# Editing a minibinder against an Acidobacteriota acyl-CoA thioesterase

The surface in question mixes oily side chains, charged groups and polar backbone atoms. Covering the oily parts is favorable, but every polar group stripped of water needs a new partner, and a small binder has to meet both demands with one fold. The target is an acyl-CoA thioesterase from Acidobacteriota, possibly a single domain of the protein, and the binder is 77 residues long.

Target sequence: MNGMTGTAVNAVGGEVPASEIEVEVRYKETDQMGVVHHSNYLVWFELARTHHCRVAGMAYRKIEDEGYWLMVTGVQLKYRGGARYGDRVRVVCWLDRLKSRAMSFGYRVEVDERVLVEGRTDHVWVDKASGNHCRMPEVVVPIFRSMEGQKQA

Starting binder: MSKEEREEEEKELTLSFRFDPGNLNKEALEDELKEAKEKLKKFKNPELVKDIKRQLEEFIDYLLKQVERKEEEKEKE

Predicted complex (target, then binder):
Amino acid sequence: MNGMTGTAVNAVGGEVPASEIEVEVRYKETDQMGVVHHSNYLVWFELARTHHCRVAGMAYRKIEDEGYWLMVTGVQLKYRGGARYGDRVRVVCWLDRLKSRAMSFGYRVEVDERVLVEGRTDHVWVDKASGNHCRMPEVVVPIFRSMEGQKQA
Amino acid sequence: MSKEEREEEEKELTLSFRFDPGNLNKEALEDELKEAKEKLKKFKNPELVKDIKRQLEEFIDYLLKQVERKEEEKEKE
């Protein structure tokens, strides 16, 4: 729970730990109308998800080094507005649902207490050697279960 | 500007993509992109449309790279 800065409500109505990162919208080739050429919400979601895993005790990159992919199989984006150059953007992340072979993360993108974007990414485990779906590796189960709401043992 | 006025002017857009890794291909992703772009024609706010279109293109590019990575792994077999 160190590094978790708040809570969120998951897909089944349960309260779960949430983390957040702050990103600065910086891109000199961005026009001043607020269009961000290389910043996108998937990149920010990945950064937030990676941070969420790290504060829960797991280096996200180590999963891939161990021979697995956590592949995106679905994305939902509720877009209400865009971040602009110079904004200080908070990206809140939580585990939205956990299954033996799949999981989902939830996200909120906020500037000045305003929610600009709400998001969800769905993922499945893939064994790189076989290219097939697989179960969540046993070594990471306790970590992902801790993201469900702490009282798992 | 009031909270209510901002919510009325910034219409919520929900975009959803769902793929089975075993059935994911470039044609399906390109079809999803075409459908999403058609939905954008309904919006009146040109600044919002421009931002959403960019995000859609970057999102599709990200997924295409995922498909390319999977296809490259199959060729190594």

All structures and binding outcomes here are computed predictions, with no affinity measurements behind them. Each step edits the incumbent, meaning the best design so far, and is compared with it.

## Step 1: E10Y

Glu10, in the binder's first helix, becomes tyrosine. The starting design has no reliable docking position, so the glutamate has no assignable partners.

Predicted binding is essentially unchanged, and the starting design remains the incumbent. The variant is just as hard to place, so an aromatic ring here apparently provides no anchor.

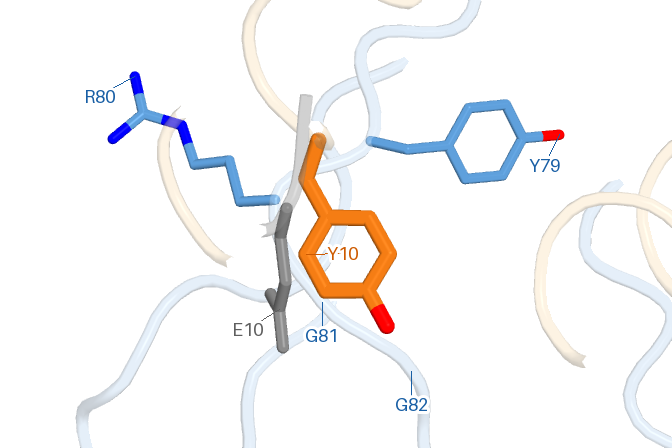
E10Y near target Tyr79, Arg80, Gly81 and Gly82, with the old binder laid onto the new pose; in close-ups the old side chain is gray, the new one orange and target residues blue. These views use one predicted model apiece and draw its polar contacts as dashes; the text counts only contacts that most of the models share.

## Step 2: L63F

Leu63, in the binder's third helix, becomes phenylalanine. Its original contacts are likewise unknown.

This edit is predicted to strengthen binding and is carried forward. The binder now has a defined pose, with Phe63 lying across target Val72, Thr73, Gly74 and Val75. Glycine has no side chain, so it probably leaves a shallow space that a flat ring covers better than leucine can.

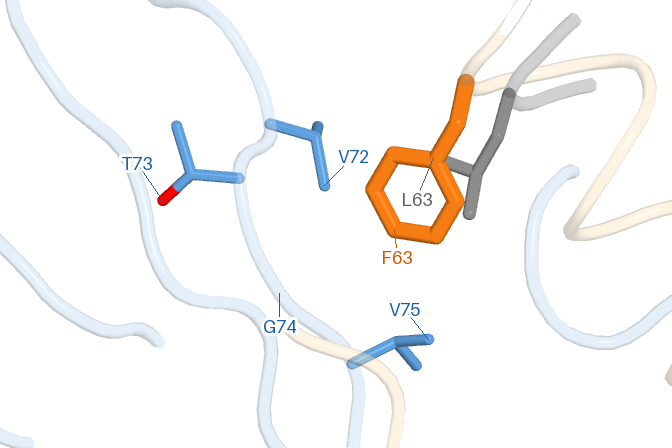
L63F beside target Val72, Thr73, Gly74 and Val75.

## Step 3: D51Y and Q55S

Both edits lie in the third helix. Asp51 hydrogen-bonds to target Tyr79. Gln55 rests against target Tyr41 and hydrogen-bonds to the backbone of that residue and of Ser39.

The pair is predicted to weaken binding severely and is discarded. No dependable pose survives. Tyrosine may be too bulky at 51, or serine too short to reach from 55, but this variant cannot separate the two.

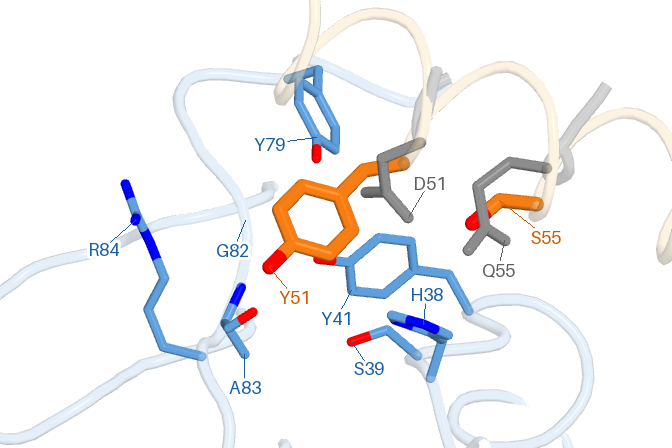
D51Y and Q55S near target Ser39, Tyr41 and Tyr79, with the variant laid onto the earlier design's pose.

## Step 4: F17H and K70R

Phe17, in the binder's strand, hydrogen-bonds backbone to backbone with target Val75. Lys70, in the third helix, leans on target Met71 and Gly131.

Together the edits are predicted to diminish binding sharply, so the incumbent stands. The complex can no longer be modelled with confidence. Histidine has the same backbone groups as phenylalanine, so any harm at 17 is probably indirect, perhaps through poorer packing behind the strand. Arginine's broader tip could also be responsible.

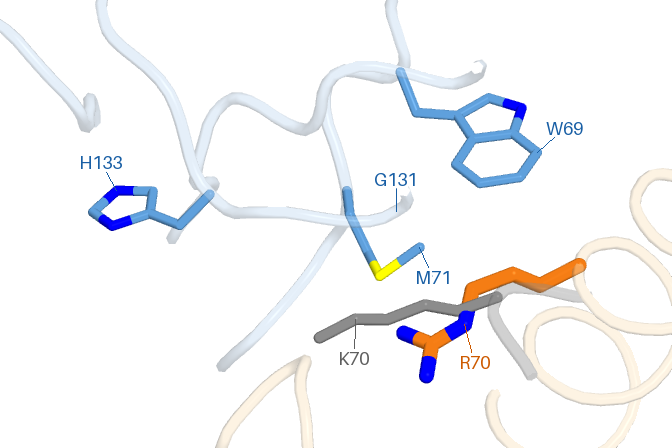
K70R with target Trp69, Met71, Gly131 and His133.

## Step 5: L15K, I52W and Q66I

Leu15 pairs its backbone with target Leu77, and Ile52 sits against target Tyr79. Gln66 touches target Met71 and Val72 and hydrogen-bonds to the Val72 backbone.

These edits are predicted to weaken binding greatly, and none is kept. Again the binder has no clear placement. Each edit is a plausible cause: lysine puts charge in place of a hydrophobic side chain, tryptophan needs much more room, and isoleucine cannot make a side-chain hydrogen bond.

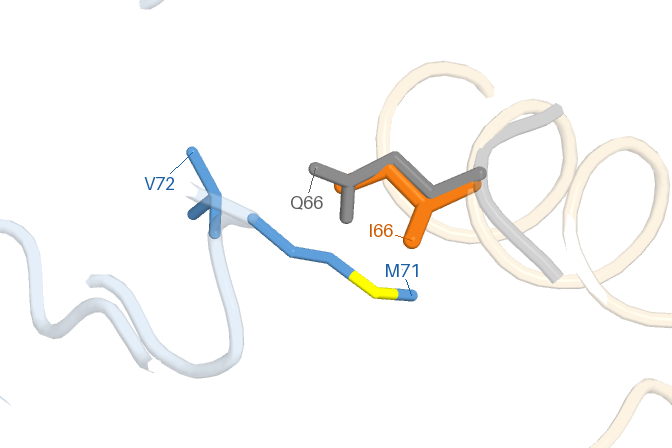
Q66I near target Met71 and Val72, with the variant laid onto the earlier design's pose.

## Step 6: L13V

Leu13, in the binder's strand, shares a backbone hydrogen bond with target Tyr79. Valine is smaller and generally suits strands.

Predicted binding holds about level, and the edit is not adopted. Val13 keeps the bond, while binder Phe63 loses touch with target Gly74. A contact made through the backbone seems to accommodate either side chain.

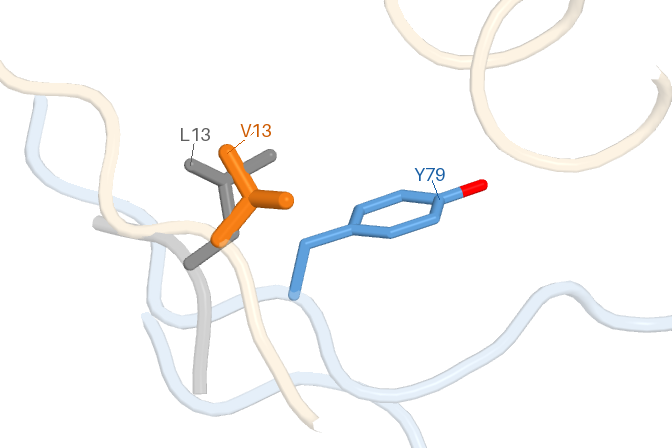
L13V beside target Tyr79.

## Step 7: D51E, E58N and E73L

All three positions are in the third helix. Asp51 hydrogen-bonds to target Tyr79, Glu58 touches target Asn40, and Glu73 lies against target Trp69.

The combination is predicted to boost binding and becomes the incumbent. Leu73 contacts target Trp69, Lys128 and Gly131. Asn58 stays on Asn40, while Glu51 gives up the hydrogen bond and only grazes Ser39, Tyr41 and Tyr79. Elsewhere, binder Thr14 reaches target Lys78, binder Arg69 comes near the similarly charged Lys128, and some contacts with target Met71, Val72 and Gly131 lapse.

Replacing an acid with a hydrophobic group beside tryptophan is an appealing explanation, though no variant isolates it.

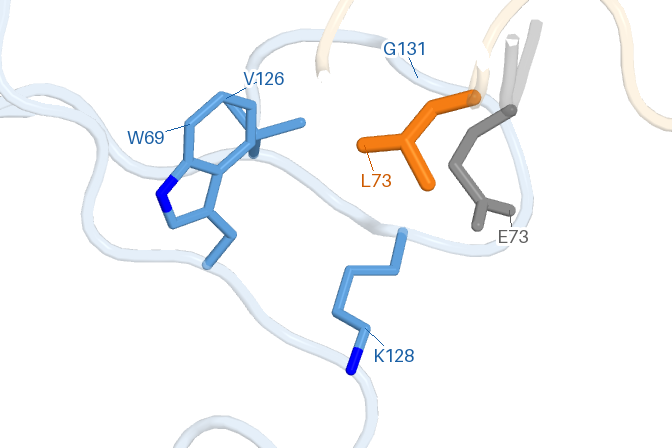
E73L among target Trp69, Val126, Lys128 and Gly131.

## Step 8: E9Q, N58S and L73W

Glu9, in the first helix, has no lasting target contact. Asn58 touches target Asn40, and Leu73 meets target Trp69, Lys128 and Gly131.

This set is predicted to diminish binding, and the incumbent stays. Gln9 remains unengaged, Ser58 hardly reaches Asn40, and Trp73 keeps Trp69 and Lys128 but loses Gly131. Binder Thr14 and Lys70 slip off target Lys78 and Met71, although binder Glu12 gains a salt bridge to Arg80. Serine may be too short, or tryptophan too large for its niche.

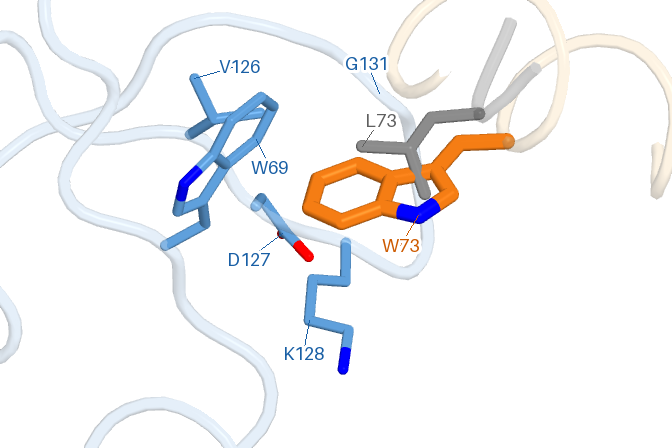
L73W among target Trp69, Val126, Asp127, Lys128 and Gly131.

## Step 9: L15I and S16L

These are neighbors in the binder's strand. Leu15 pairs with the backbone of target Leu77, and Ser16 touches target Gln76.

The two edits are predicted to strengthen binding, and both go forward. Each keeps its partner, and binder Tyr62 gains a hydrogen bond to target Arg49. Isoleucine branches close to the backbone, which favors an extended strand, and leucine offers Gln76 more surface than serine does. Either effect could contribute.

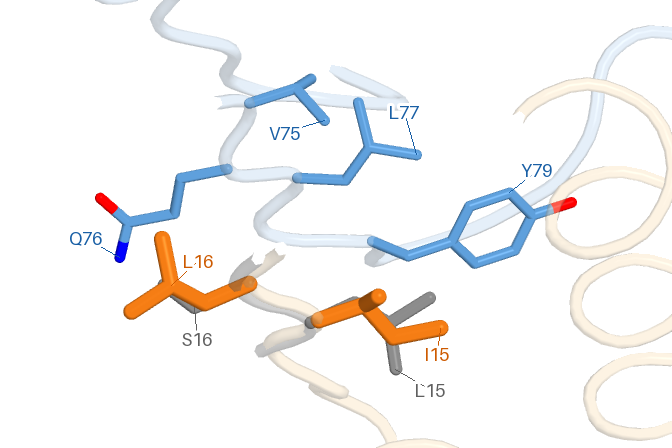
L15I and S16L alongside target Val75, Gln76, Leu77 and Tyr79.

## Step 10: F17V and R69Y

Phe17 pairs with the backbone of target Val75. Binder Arg69, in the third helix, forms a salt bridge with target Glu64 and rests on Trp69, but also sits near the positive Lys128.

The result is predicted to weaken binding and is set aside. Val17 keeps the backbone bond. Tyr69 still touches the tryptophan, but the salt bridge disappears along with the repulsion. Binder Tyr62 loses its bond to target Arg49, while binder Glu12 gains a salt bridge to Lys78. Arginine's attraction may outweigh its repulsion, though shrinking Phe17 could equally explain the loss.

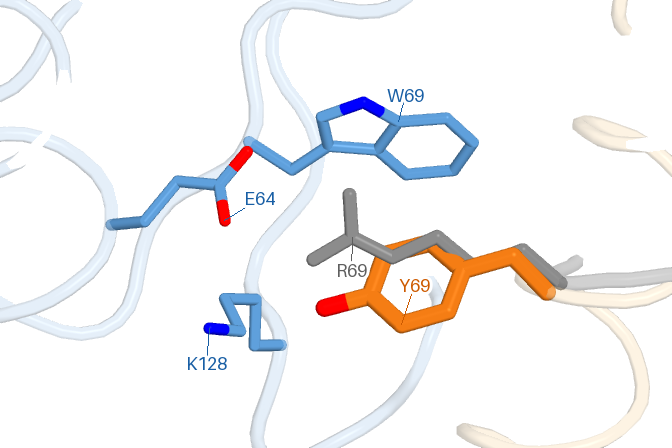
R69Y with target Glu64, Trp69 and Lys128.

## Step 11: Q66E

In this incumbent, Gln66 touches target Trp69 and hydrogen-bonds to the backbone of Val72. Glutamate has nearly the same shape but carries a negative charge.

On its own, the edit is predicted to diminish binding drastically and is rejected. Glu66 holds no persistent target contact. The binder also loses the Tyr62 bond to target Arg49 and the Lys74 contact with target Gly131. This suggests that the helix loosens when position 66 disengages, though the contacts do not show why glutamate lets go here.

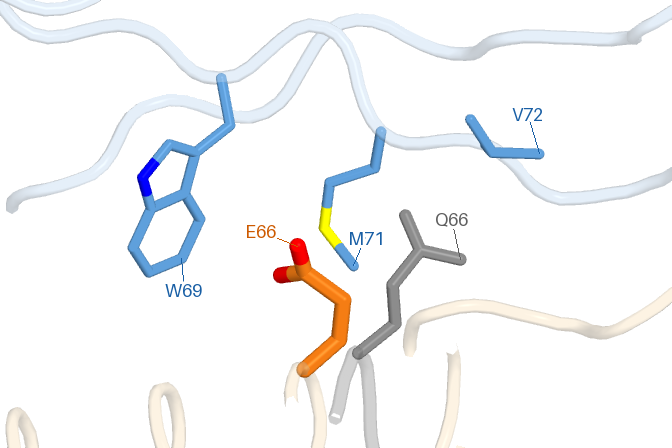
Q66E beside target Trp69, Met71 and Val72.

## Step 12: E12Q

Glu12, in the loop before the binder's strand, forms a salt bridge with target Arg80. Glutamine removes the charge.

No appreciable change in binding is predicted, so the incumbent keeps Glu12. Gln12 has no regular partner, while binder Leu13 gains contact with target Tyr79. The salt bridge probably adds little, as is common when water competes for both charges.

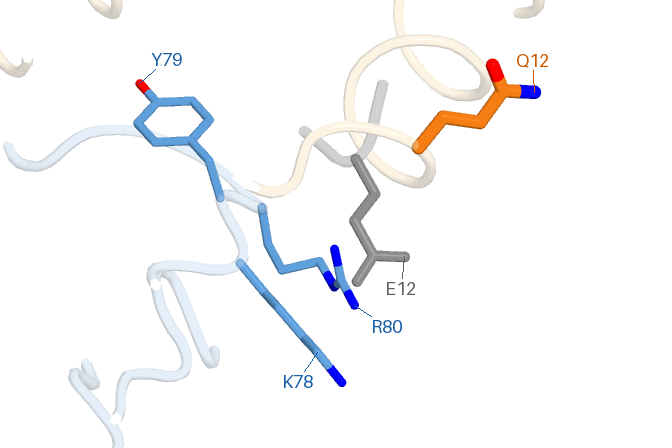
E12Q near target Lys78, Tyr79 and Arg80.

## Step 13: I15V, R18Q and E51N

Ile15 pairs with the backbone of target Leu77. Arg18, also in the strand, lies near the like charge of target Arg120, and Glu51 now rests on target Tyr79.

The trio is predicted to weaken binding dramatically and is dropped. The model no longer settles on a pose. Removing a repulsion might be expected to help, but any benefit is hidden here. The shorter side chains at 15 and 51 may cost packing, and no single edit can be blamed.

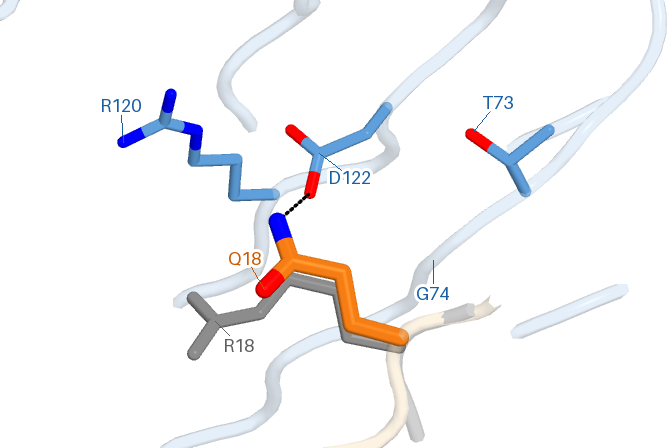
R18Q near target Thr73, Gly74, Arg120 and Asp122.

## Step 14: L13V and Q66E

Two edits from earlier steps now appear together. Leu13 pairs with the backbone of target Tyr79, while Gln66 touches target Trp69 and bonds to the Val72 backbone.

Combined, they are predicted to boost binding, giving a new incumbent. Val13 keeps its bond, and Glu66 contacts Trp69 and Val72 while retaining the hydrogen bond to the Val72 backbone. Binder Tyr62 gains a hydrogen bond to target Glu46, and binder Glu12 and Leu24 settle against Arg80 and Met71. Binder Gln55 loses its bond to the Tyr41 backbone.

The only difference from step 11 is Val13, which made little difference in an earlier background. It may shift the binder enough to seat Glu66, but the contacts do not establish how. The effects of single edits evidently need not add up.

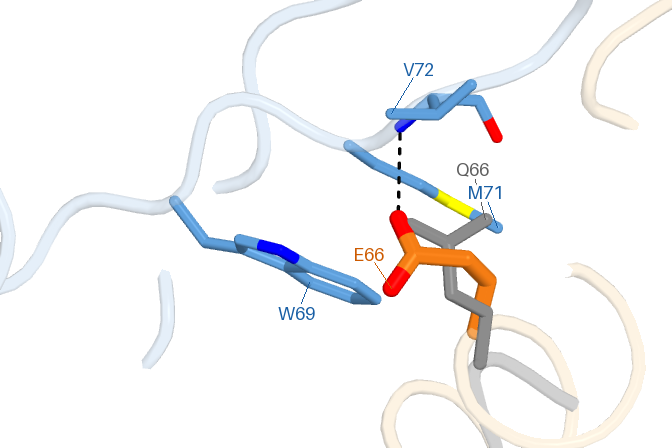
Q66E with target Trp69, Met71 and Val72.

## Step 15: F17I and L24F

Phe17 pairs with the backbone of target Val75. Leu24, in a loop after the strand, touches target Met71 and Thr73.

This pair is predicted to diminish binding and is not retained. Ile17 only brushes Val75, Phe24 keeps Met71 but loses Thr73, and binder Glu66 no longer packs against Val72. Every replacement of Phe17 has come in a losing variant, hinting that its ring helps position the strand, although it is never edited alone.

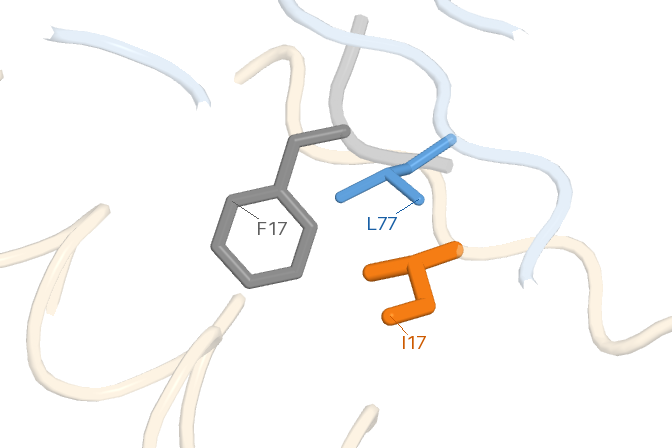
F17I near target Leu77, with the old binder laid onto the new pose.

## Step 16: L24F, L48F and Q55L

Leu24 touches target Met71 and Thr73, and Leu48, in the third helix, touches target Tyr79. Gln55 rests on target Tyr41 and bonds to the Ser39 backbone.

Binding is predicted to stay much the same, leaving the incumbent in place. Phe24 again touches only Met71, and Phe48 stays on Tyr79. Leu55 trades the hydrogen bond for packing against Tyr41 and Leu77. Binder Glu51 gains a hydrogen bond to target Tyr79, and binder Phe63 reaches Leu42.

Gains and losses may cancel. The result suggests that reach matters more than polarity at 55, and it casts more suspicion on F17I in step 15.

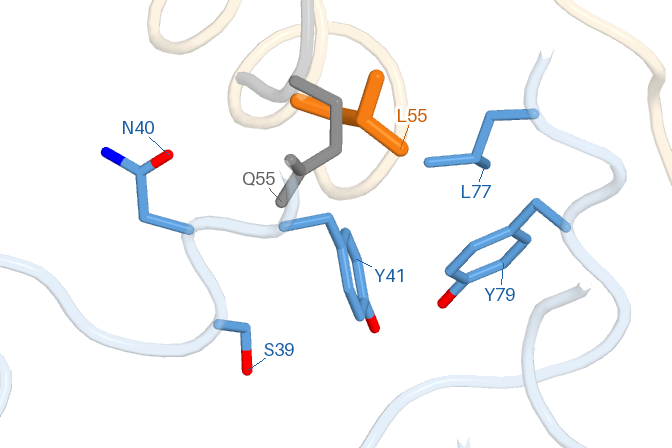
Q55L among target Ser39, Asn40, Tyr41, Leu77 and Tyr79.

## Step 17: K3E and K53L

Lys3 is in the first helix and Lys53 in the third. Neither has a sustained contact with the target.

The edits are predicted to weaken binding substantially, and the incumbent stands. Neither new residue engages the target, yet binder Glu66 loses both its packing and its hydrogen bond with target Val72, while binder Phe17 gains packing on Val75. Direct contacts at the edited positions cannot explain this. A change in the binder's net charge or internal packing is possible.

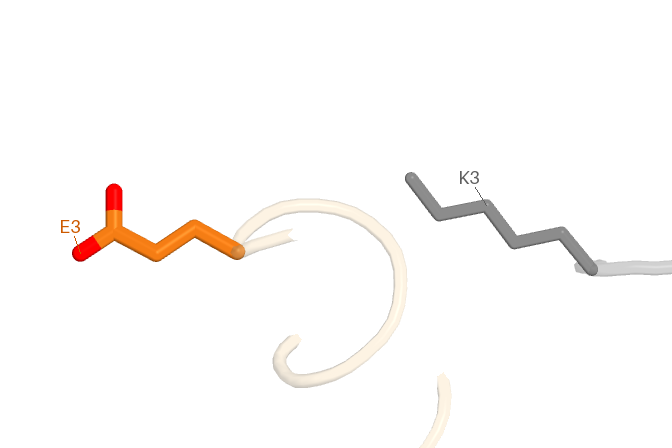
K3E with the old binder laid onto the new pose, where no target residue is close enough to be drawn.

## The overall best design

The best design comes from step 14 and carries L13V, L15I, S16L, D51E, E58N, L63F, Q66E and E73L. It is predicted to bind far more strongly than the start, with a confidently modelled interface.

Final binder: MSKEEREEEEKEVTILFRFDPGNLNKEALEDELKEAKEKLKKFKNPELVKEIKRQLENFIDYFLKEVERKEELKEKE

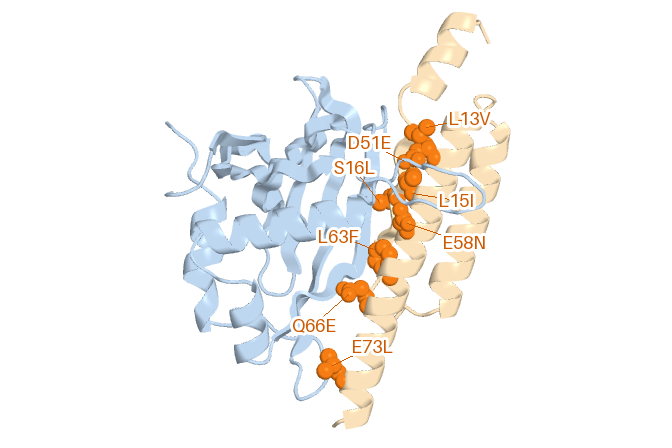
The whole final complex, with the target pale blue, the binder pale orange and side chains that differ from the start as orange spheres.

## What this target wants from a binder

The predictions favor a strand paired with the target's own, backed by a long helix. Binder Val13, Ile15, Phe17 and Phe19 hydrogen-bond through their backbones to target Tyr79, Leu77, Val75 and Thr73. Hydrophobic side chains suit these positions, with Leu16 alongside on target Gln76.

On the helix, the clearest preference is for phenylalanine at 63, over target Val72 to Val75. Binder Phe59 covers target Leu42, Val75 and Leu77, while Tyr62 adds both a ring and hydrogen bonds to target Glu46 and Arg49. Binder Leu48, Glu51 and Ile52 gather around target Tyr79, and position 55 appears to need enough length to reach target Tyr41.

Farther along, the favored designs have a polar side chain at 66 that bonds to the target's Val72 backbone, with glutamate succeeding only alongside Val13. Arginine at 69 pairs with target Glu64, and leucine at 73 lies beside target Trp69.

The predictions argue for caution in replacing Phe17, putting charge at 15, shortening 55 or 58, or adding large rings at 51, 52 or 73, though all of that evidence comes from combined edits. The salt bridge at binder position 12 looks dispensable, whereas edits away from the interface can still carry a large predicted cost.